Q: The target is a cystatin domain-containing protein from sand flies (Phlebotominae).

Target sequence: MSSPSAPPSEQGIPGGHKHFQHEADEKFLALIEEQRENINGLVGGKFKLKKIVHVTKQVVSGILYHITAEFEGENQPAKFTFKLIDKPWDQPQERVFEHQRVE

Starting nanobody binder: QVQLVESGGGLVQAGGSLRLSCAASGFTGSILLVHWYRQAPGKEREWVAAIFMDDGTTHYADSVKGRFTISRDNAKNTVYLQMNSLKPEDTAVYYCNVEAETGPGYILSYWGQGTQVTVSA

This is the structural model for those sequences.
């Protein structure tokens, strides 16, 4: 009972991830609000998500979003990248992961 | 120009059946993943079913498993939702949501306008 033909990994997928116009996409915006506390917790909890700057997405075994975002911090703002996986048919334990500070 | 044309909604008595269609046209690249969502009055939009267009793999919400079947016709770029054994709690506006390649380096998400399904007791 293996997964369908969804790509095995980001690096193994023909075409890879591609640009996504996130600003008016109601599904994506609702996912961000649903996951807001998890996103803030992922980057350490001292930063609060402020603005999504750039998103690409990729169809895998679900929708994988690669997100660049600005966060408010106590002293200085920060910019992080992170991943968000959307699989409505599944309840994965971790939907946001693999963060990196980039500014 | 990309178009999504949803059809098949209507009024049906409990226990009845409806078949919804989502016909896609004007896409310059491949349609990759199609979902059906629904939204009842006063409730948040709820995911119902999904189909991968490349291999036909399907997934369903627990509330509809065994009653609803999502299927595809790749030649027509059309996805169907066969809804059997309908219940009053299935009453909602049903939306088609398409993930597609739409230009070099782009994957975009598209929504239909919705089709009303009303199930009377």
């Amino acid at each position: 009972m293996s997964s369908p033909s969804a790509p095995p990994s980001e690096q193994g997928i023909p075409g890879g991830h591609k640009h996504f116009q996130h600003e008016a996409d109601e599904k994506f915006l609702a996912l961000i609000e649903e996951q807001r506390e998890n996103i803030n917790g992922l980057v350490g909890g001292k930063f609060k998500l402020k603005k999504i700057v750039h998103v690409t997405k990729q169809v895998v075994s679900g929708i994988l979003y690669h997100i660049t975002a600005e966060f408010e911090g106590e002293n200085q703002p920060a910019k992080f990248t992170f991943k968000l996986i959307d699989k409505p048919w599944d309840q994965p334990q971790e939907r946001v992961f693999e963060h990196q500070r980039v500014e | 120009q990309v178009q999504l044309v949803e059809s098949g909604g209507g009024l049906v008595q409990a226990g009845g059946s409806l078949r919804l269609s989502c016909a896609a046209s004007g896409f310059t690249g491949s349609i990759l993943l199609v979902h059906w969502y629904r939204q009842a009055p006063g409730k948040e939009r709820e995911w119902v079913a999904a189909i991968f267009m490349d291999d036909g793999t399907t997934h369903y919400a627990d509330s509809v498993k065994g009653r609803f079947t999502i299927s595809r016709d790749n030649a027509k770029n059309t996805v169907y939702l066969q809804m059997n054994s309908l219940k009053p709690e299935d009453t909602a506006v049903y939306y088609c949501n398409v993930e597609a390649e739409t230009g070099p380096g782009y994957i975009l998400s598209y929504w239909g306008q919705g089709t009303q399904v009303t199930v009377s007791a």

A: The structures and binding effects discussed here all come from computational prediction, not from measurement.

Q: How does changing the binder's Gly105 to Asn, in CDR3, look for binding, with residues numbered sequentially along each chain?

A: Promising: predicted binding improves. Glycine offers a backbone hydrogen bond to the backbone of target His19. Asparagine keeps it, rests against target Gln11 and hydrogen-bonds to the backbone of Gly12, so the new side chain probably helps by extending the interface. Binder Leu33 also gains contact with target Val59, binder Tyr106 meets target Phe20, and the backbone of binder Pro104 bonds to target Lys18. This mutant becomes the reference, the design against which a new change is judged.

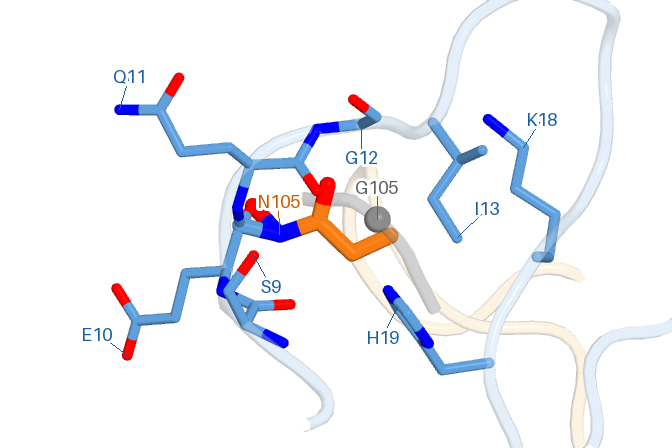
Binder Gly105 to Asn near target Gln11, Gly12 and His19, with the old residue gray, the new one orange and target residues blue. Each close-up shows one of several predicted models, with close polar atoms joined by dashes; some don't hold up in repeat predictions, and the text doesn't count them.

Q: Explain what Tyr106 to Arg, next along the binder's CDR3, does to binding.

A: It severely impairs predicted binding. The tyrosine lies against target His19 and Phe20, whereas arginine finds no stable partner. Binder Pro104 and Ile107 also lose their contacts with target Lys18, and gains elsewhere do not compensate. This target loop seems to prefer an aromatic ring to a flexible, charged chain. Tyr106 stays.

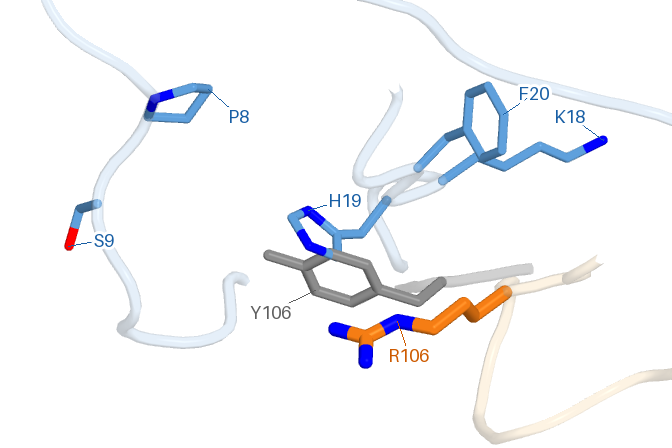
Binder Tyr106 to Arg, with target Lys18, His19 and Phe20.

Q: Tell me plainly whether Phe52 to Tyr, in the binder's CDR2, helps or harms.

A: It harms predicted binding badly in this reference. Phenylalanine touches target Val59, Ser61 and Trp89. Tyrosine trades the Ser61 contact for hydrogen bonds to the backbone of target Val60 and Gly62, and binder Glu101 gains a salt bridge to target Lys18. The cost may lie in CDR3, where binder Tyr106 leaves target Phe20 and binder Ile107 loses its backbone hydrogen bond to target Lys57. The reference stands.

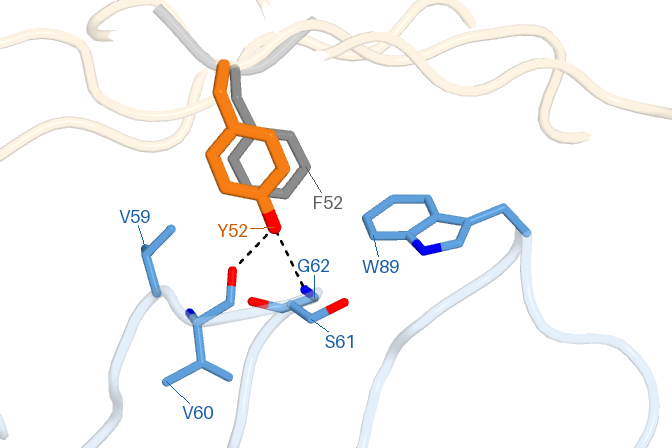
Binder Phe52 to Tyr, with target Val59 through Gly62 and Trp89.

Q: How does Leu32 to Met look, in the binder's CDR1?

A: Unremarkable, with predicted binding about the same. Either side chain rests on target Val59, suggesting that these similarly sized hydrophobic residues do the same job. Binder Leu33 loses its own contact with that valine at little apparent cost. Leu32 is retained.

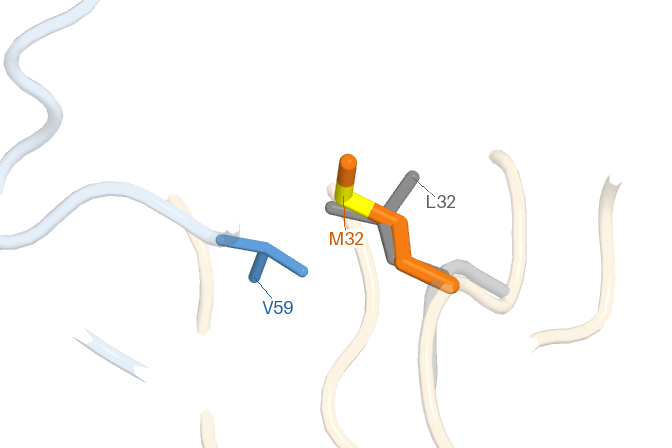
Binder Leu32 to Met, beside target Val59.

Q: What does Ile107 to Leu do in the binder's CDR3?

A: It enhances predicted binding. Both isomers sit against target Lys18 and Lys57 and use their backbone to hydrogen-bond with target His19 and Lys57. Leucine touches target Gln58 in place of Val59, while binder Leu33 loses target Val59 and binder Tyr106 loses target Phe20. Branching farther from the backbone may fit this strand better, though the contacts do not clearly explain the gain. This mutant is the new reference.

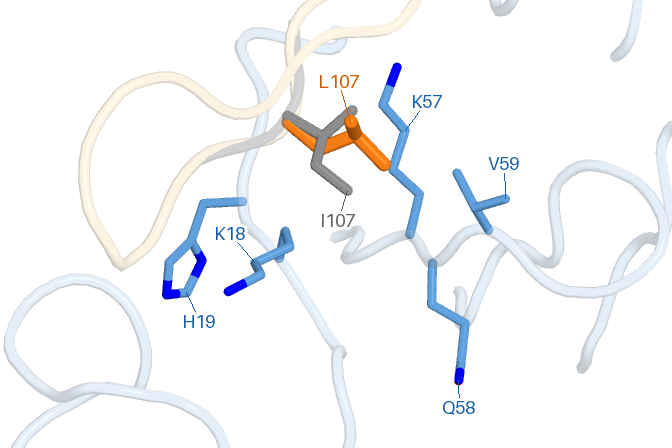
Binder Ile107 to Leu, with target Lys18, His19, Lys57, Gln58 and Val59.

Q: Does Leu33 to Thr, in the binder's CDR1, help or harm?

A: It harms binding, by the prediction. Leucine reaches Ile63 on a target strand, but threonine merely grazes target Val59. The shorter, more polar side chain probably leaves that hydrophobic spot poorly covered, so the reference keeps Leu33.

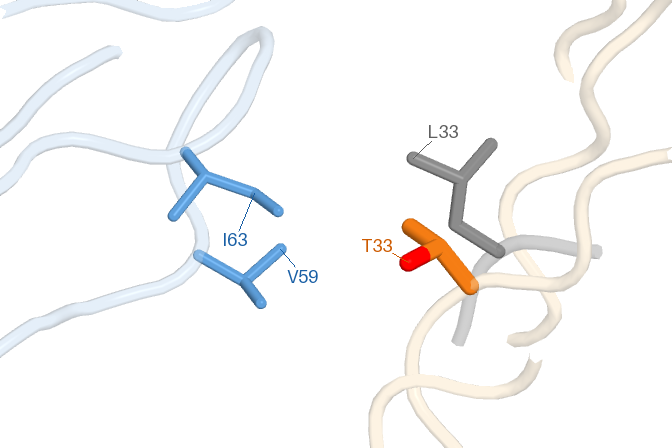
Binder Leu33 to Thr, with target Val59 and Ile63.

Q: How does the binder's Tyr106 to Gln look?

A: Very poor; predicted binding deteriorates sharply. Tyrosine sits against target His19, while glutamine only brushes Lys18, His19 and Gln21. The backbone hydrogen bonds from binder Pro104 to target Lys18 and from binder Leu107 to target His19 disappear, as does binder Phe52's contact with target Val59. Together with the arginine mutant, this suggests that the ring steadies CDR3 against the target. The change is dropped.

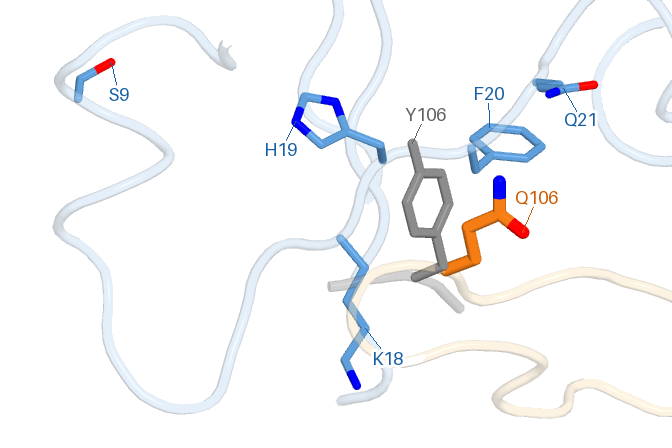
Binder Tyr106 to Gln, with target Lys18, His19, Phe20 and Gln21.

Q: Explain what Phe52 to Tyr does to the binder as it now stands.

A: It enhances predicted binding. Tyrosine again gives up target Ser61, keeps Val59 and Trp89, and bonds to the backbone of Val60 and Gly62. This time nothing is lost elsewhere, and binder Asn105 gains a hydrogen bond to the backbone of target Ser9. The earlier Tyr52 mutant differs only in having Ile107, so Leu107 seems to let the binder use the hydroxyl without unsettling CDR3. Tyr52 joins the reference.

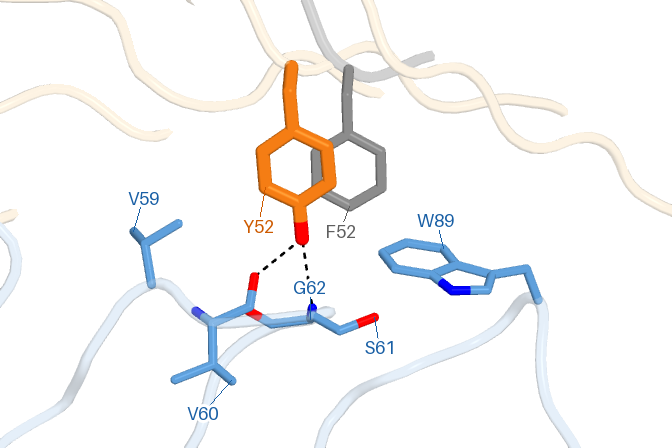
Binder Phe52 to Tyr, beside target Val59, Val60, Ser61, Gly62 and Trp89.

Q: Do the binder changes His59 to Tyr in CDR2 and Pro104 to Tyr in CDR3 together help or harm?

A: They greatly harm predicted binding. In the reference, binder His59 leans on target Trp89, and the backbone of binder Pro104 bonds to target Lys18. The mutant cannot be placed reliably on the target, so its contacts are unknown. Added bulk or the loss of proline's rigidity could matter, but neither change can be singled out, and neither is kept.

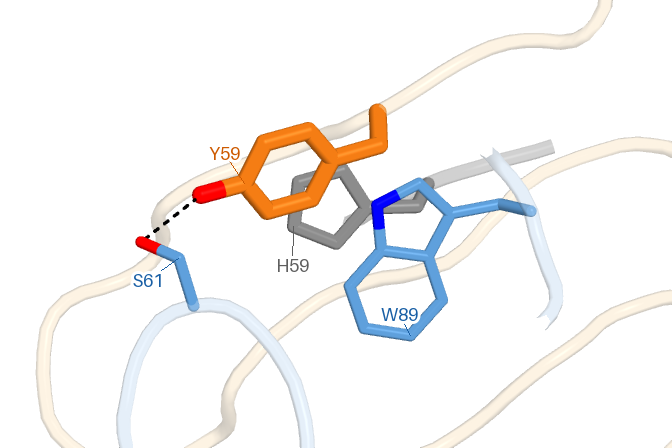
Binder His59 to Tyr, with target Ser61 and Trp89.

Q: How do Leu107 to Gly and Ser109 to Tyr look together, in the binder's CDR3?

A: Very poor; binding is predicted to fall steeply. Leu107 now nestles against target Lys18, Lys57 and Val59, while Ser109 skims target Asp25, Lys27 and Lys57. No dependable bound arrangement emerges for the mutant. Glycine removes a packing side chain and tyrosine may crowd a charged patch, but their effects cannot be separated. Both are discarded.

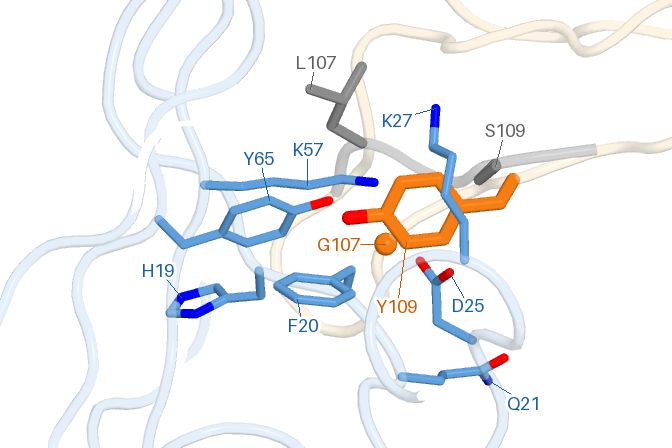
Binder Leu107 to Gly and Ser109 to Tyr, laid onto the reference pose near target His19, Asp25, Lys27 and Lys57.

Q: What does the binder's Pro104 to Ile do?

A: It leaves predicted binding essentially unchanged. Isoleucine makes no lasting contact, so proline's backbone hydrogen bond to target Lys18 goes, along with the bond from binder Asn105 to target Ser9. Those bonds appear dispensable here, but with no gain the reference stays as it is.

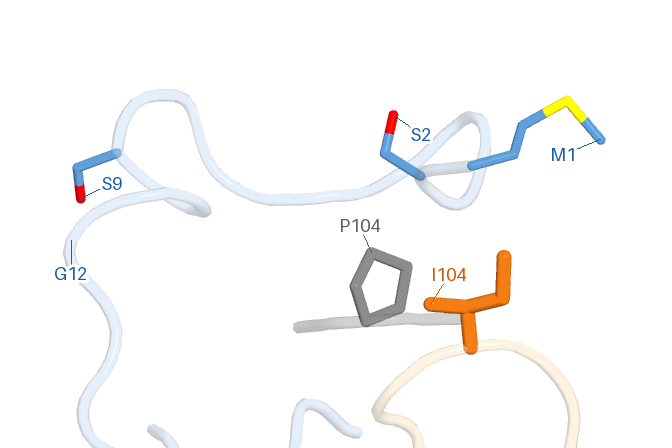
Binder Pro104 to Ile, with target Met1, Ser2, Ser9 and Gly12.

Q: Tell me plainly whether Pro104 to Asp with Ser109 to Asp helps or harms the binder.

A: The pair helps predicted binding. Where serine made only glancing contact, Asp109 forms a salt bridge with target Lys57, despite the like charge of target Asp25 nearby. Asp104 loses the backbone bond to target Lys18 and just brushes His19. Binder Tyr106 gains target Gln21, while the hydrogen bonds from binder Asn105 to target Ser9 and binder Leu107 to target Lys57 go. The salt bridge is a plausible contributor, but no mutant isolates it. Both changes enter the reference.

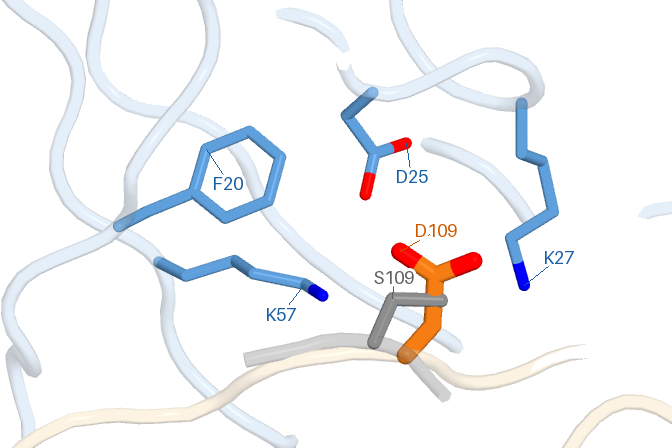
Binder Ser109 to Asp, with target Phe20, Asp25, Lys27 and Lys57.

Q: How does the binder's Leu33 to Val look?

A: Unremarkable, with computed binding much the same. Valine touches target Val59 instead of Ile63, and binder Ala50 loses contact with target Trp89. Valine is about the size of threonine, which fares worse in an earlier reference, so hydrophobic character may matter more here than reaching Ile63. Leu33 remains.

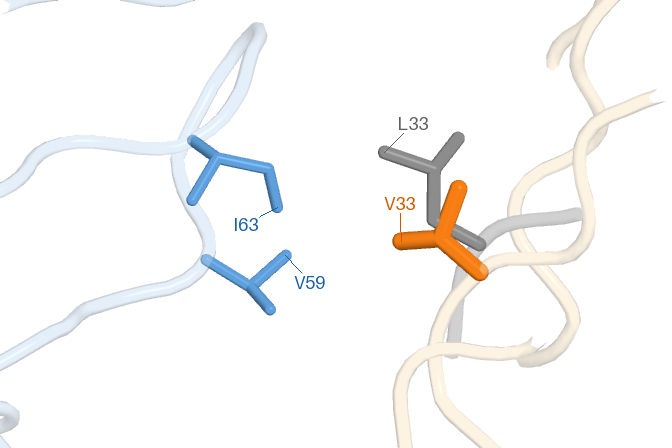
Binder Leu33 to Val, with target Val59 and Ile63.

Q: Explain what Glu99 to Arg does in the binder's CDR3.

A: It drastically impairs predicted binding. Glutamate forms salt bridges with target Lys27 and Lys57 and lies against Ile63. The mutant has no trustworthy modelled position, but a longer, positive side chain would probably be repelled by those lysines. Glu99 stays.

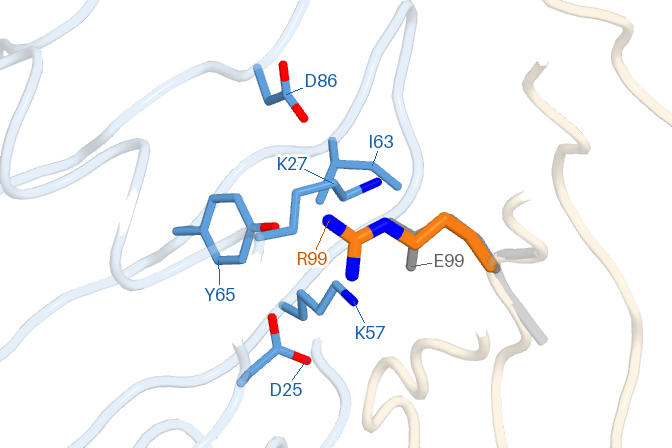
Binder Glu99 to Arg, laid onto the reference pose near target Lys27, Lys57 and Ile63.

Q: Do Asn105 to Asp and Leu108 to Asn, both in the binder's CDR3, help or harm?

A: Neither, really, in the prediction. Asn105 by now hydrogen-bonds to target Lys18; aspartate loses that bond but keeps the backbone pairing with target His19. Asn108 exchanges leucine's packing against target Phe20 for hydrogen bonds to Gln21, including its backbone. Gains and losses may cancel, and neither change is adopted.

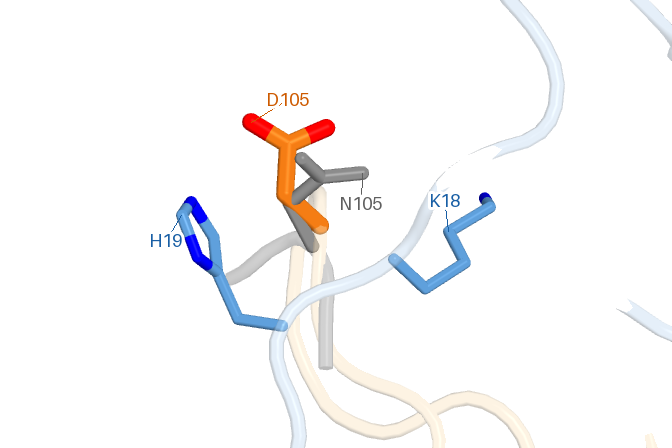
Binder Asn105 to Asp near target Lys18 and His19, with the reference laid onto the mutant's pose.

Q: How does the binder's Glu99 to Leu look?

A: Very poor; expected binding drops a long way. Leucine preserves the contact with target Ile63 but cannot form salt bridges to Lys27 and Lys57. Nearby contacts shift, and even a new salt bridge from binder Asp109 to target Lys27 does not rescue it. Like the arginine mutant, this points to a need for negative charge at binder position 99. The reference holds.

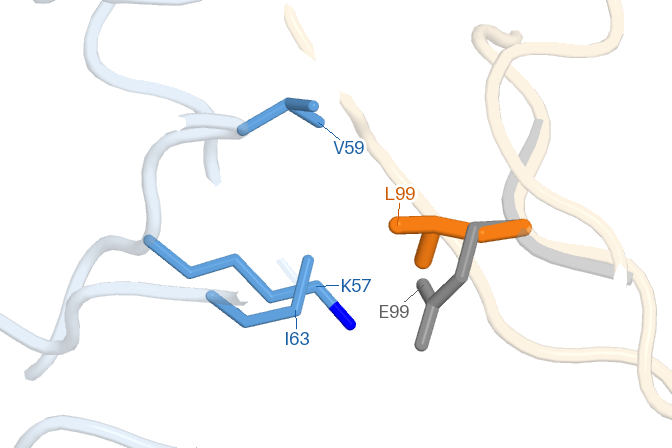
Binder Glu99 to Leu near target Lys57, Val59 and Ile63, with the reference laid onto the mutant's pose.

Q: What does Asn97 to Thr do, at the start of the binder's CDR3?

A: It strongly impairs predicted binding. Asparagine both touches and hydrogen-bonds to Lys27 on the target's helix, while threonine has no consistent contact. Its shorter, branched side chain probably cannot reach the lysine as the amide does. Asn97 is kept.

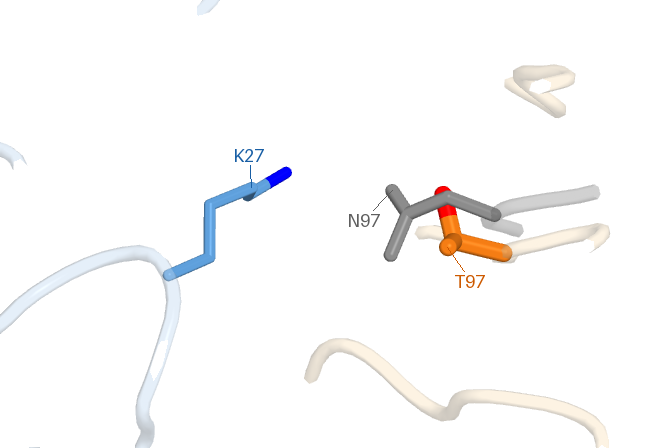
Binder Asn97 to Thr, beside target Lys27.

Q: Does Leu33 to Glu with Leu107 to Phe help or harm the binder?

A: It harms predicted binding severely. Leu33 covers target Ile63, and Leu107 fits against target Lys18, Lys57 and Val59 while pairing with the backbone of His19. How the mutant would sit is uncertain. A charge on a hydrophobic patch, an oversized ring or both could be responsible. Neither change is carried forward.

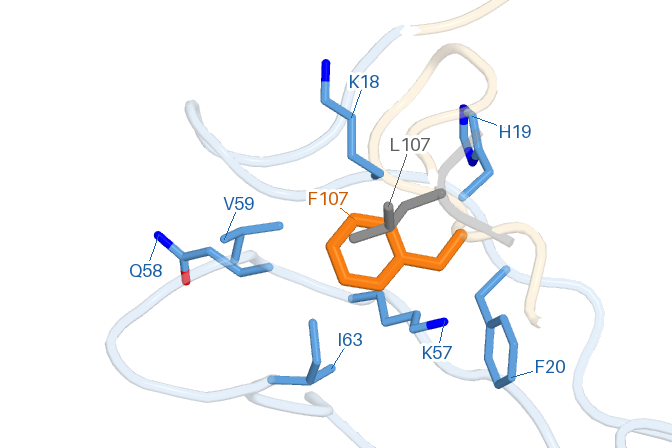
Binder Leu107 to Phe, laid onto the reference pose near target Lys18, His19, Lys57 and Val59.

Q: How does the binder's Leu33 to Lys look?

A: Very poor; modelled binding deteriorates greatly. Leucine rests on target Ile63, whereas the lysine mutant yields no reliable complex to inspect. Alongside the threonine and valine results, this suggests that the surface around target Val59 and Ile63 needs a nonpolar partner. Leu33 stays.

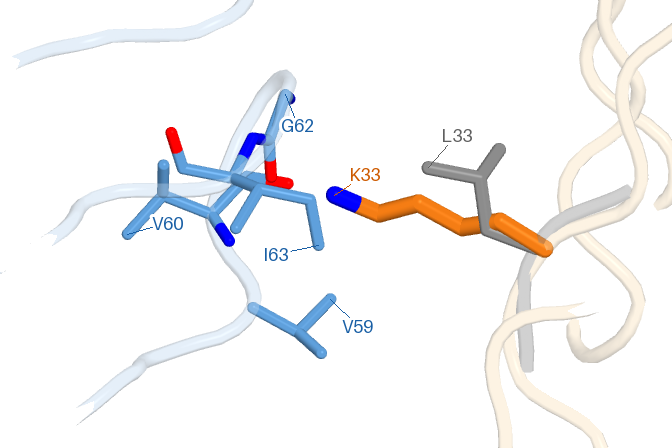
Binder Leu33 to Lys, laid onto the reference pose near target Val59, Val60, Gly62 and Ile63.

Q: Which design is best overall?

A: The current reference, carrying Phe52 to Tyr, Pro104 to Asp, Gly105 to Asn, Ile107 to Leu and Ser109 to Asp. It is predicted to bind far better than the starting nanobody, with a confidently modelled interface.

Its sequence: QVQLVESGGGLVQAGGSLRLSCAASGFTGSILLVHWYRQAPGKEREWVAAIYMDDGTTHYADSVKGRFTISRDNAKNTVYLQMNSLKPEDTAVYYCNVEAETGDNYLLDYWGQGTQVTVSA

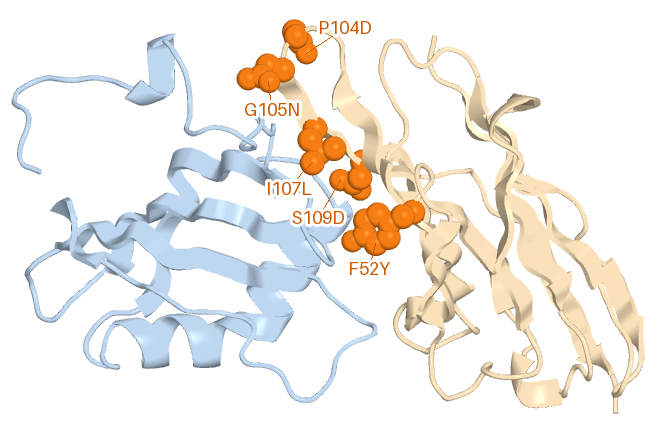
The whole final complex, with the target pale blue, the binder pale orange and side chains that differ from the start as orange spheres.

Q: What does this target want from a binder?

A: The predictions favor acidic and amide partners for target Lys27 and Lys57, especially binder Glu99 and Asn97. Binder Asp109 joins that network, though its benefit is seen only together with Asp104.

Along the target loop from Lys18 to Gln21, they favor backbone pairing with His19, supported on the binder by asparagine at 105, an aromatic ring at 106 and leucine at 107.

Target Val59 and Ile63 suit hydrophobic side chains at binder positions 32 and 33. Binder Trp47, Ala50, Tyr52 and His59 gather around target Trp89, and Tyr52 also bonds to the backbone of target Val60 and Gly62. That tyrosine is favored with binder Leu107 but not Ile107, so a change rejected in one background can succeed in another.

The predictions argue against polar or charged residues at binder position 33, flexible polar replacements for Tyr106, shortening Asn97, and removing or reversing the charge of Glu99.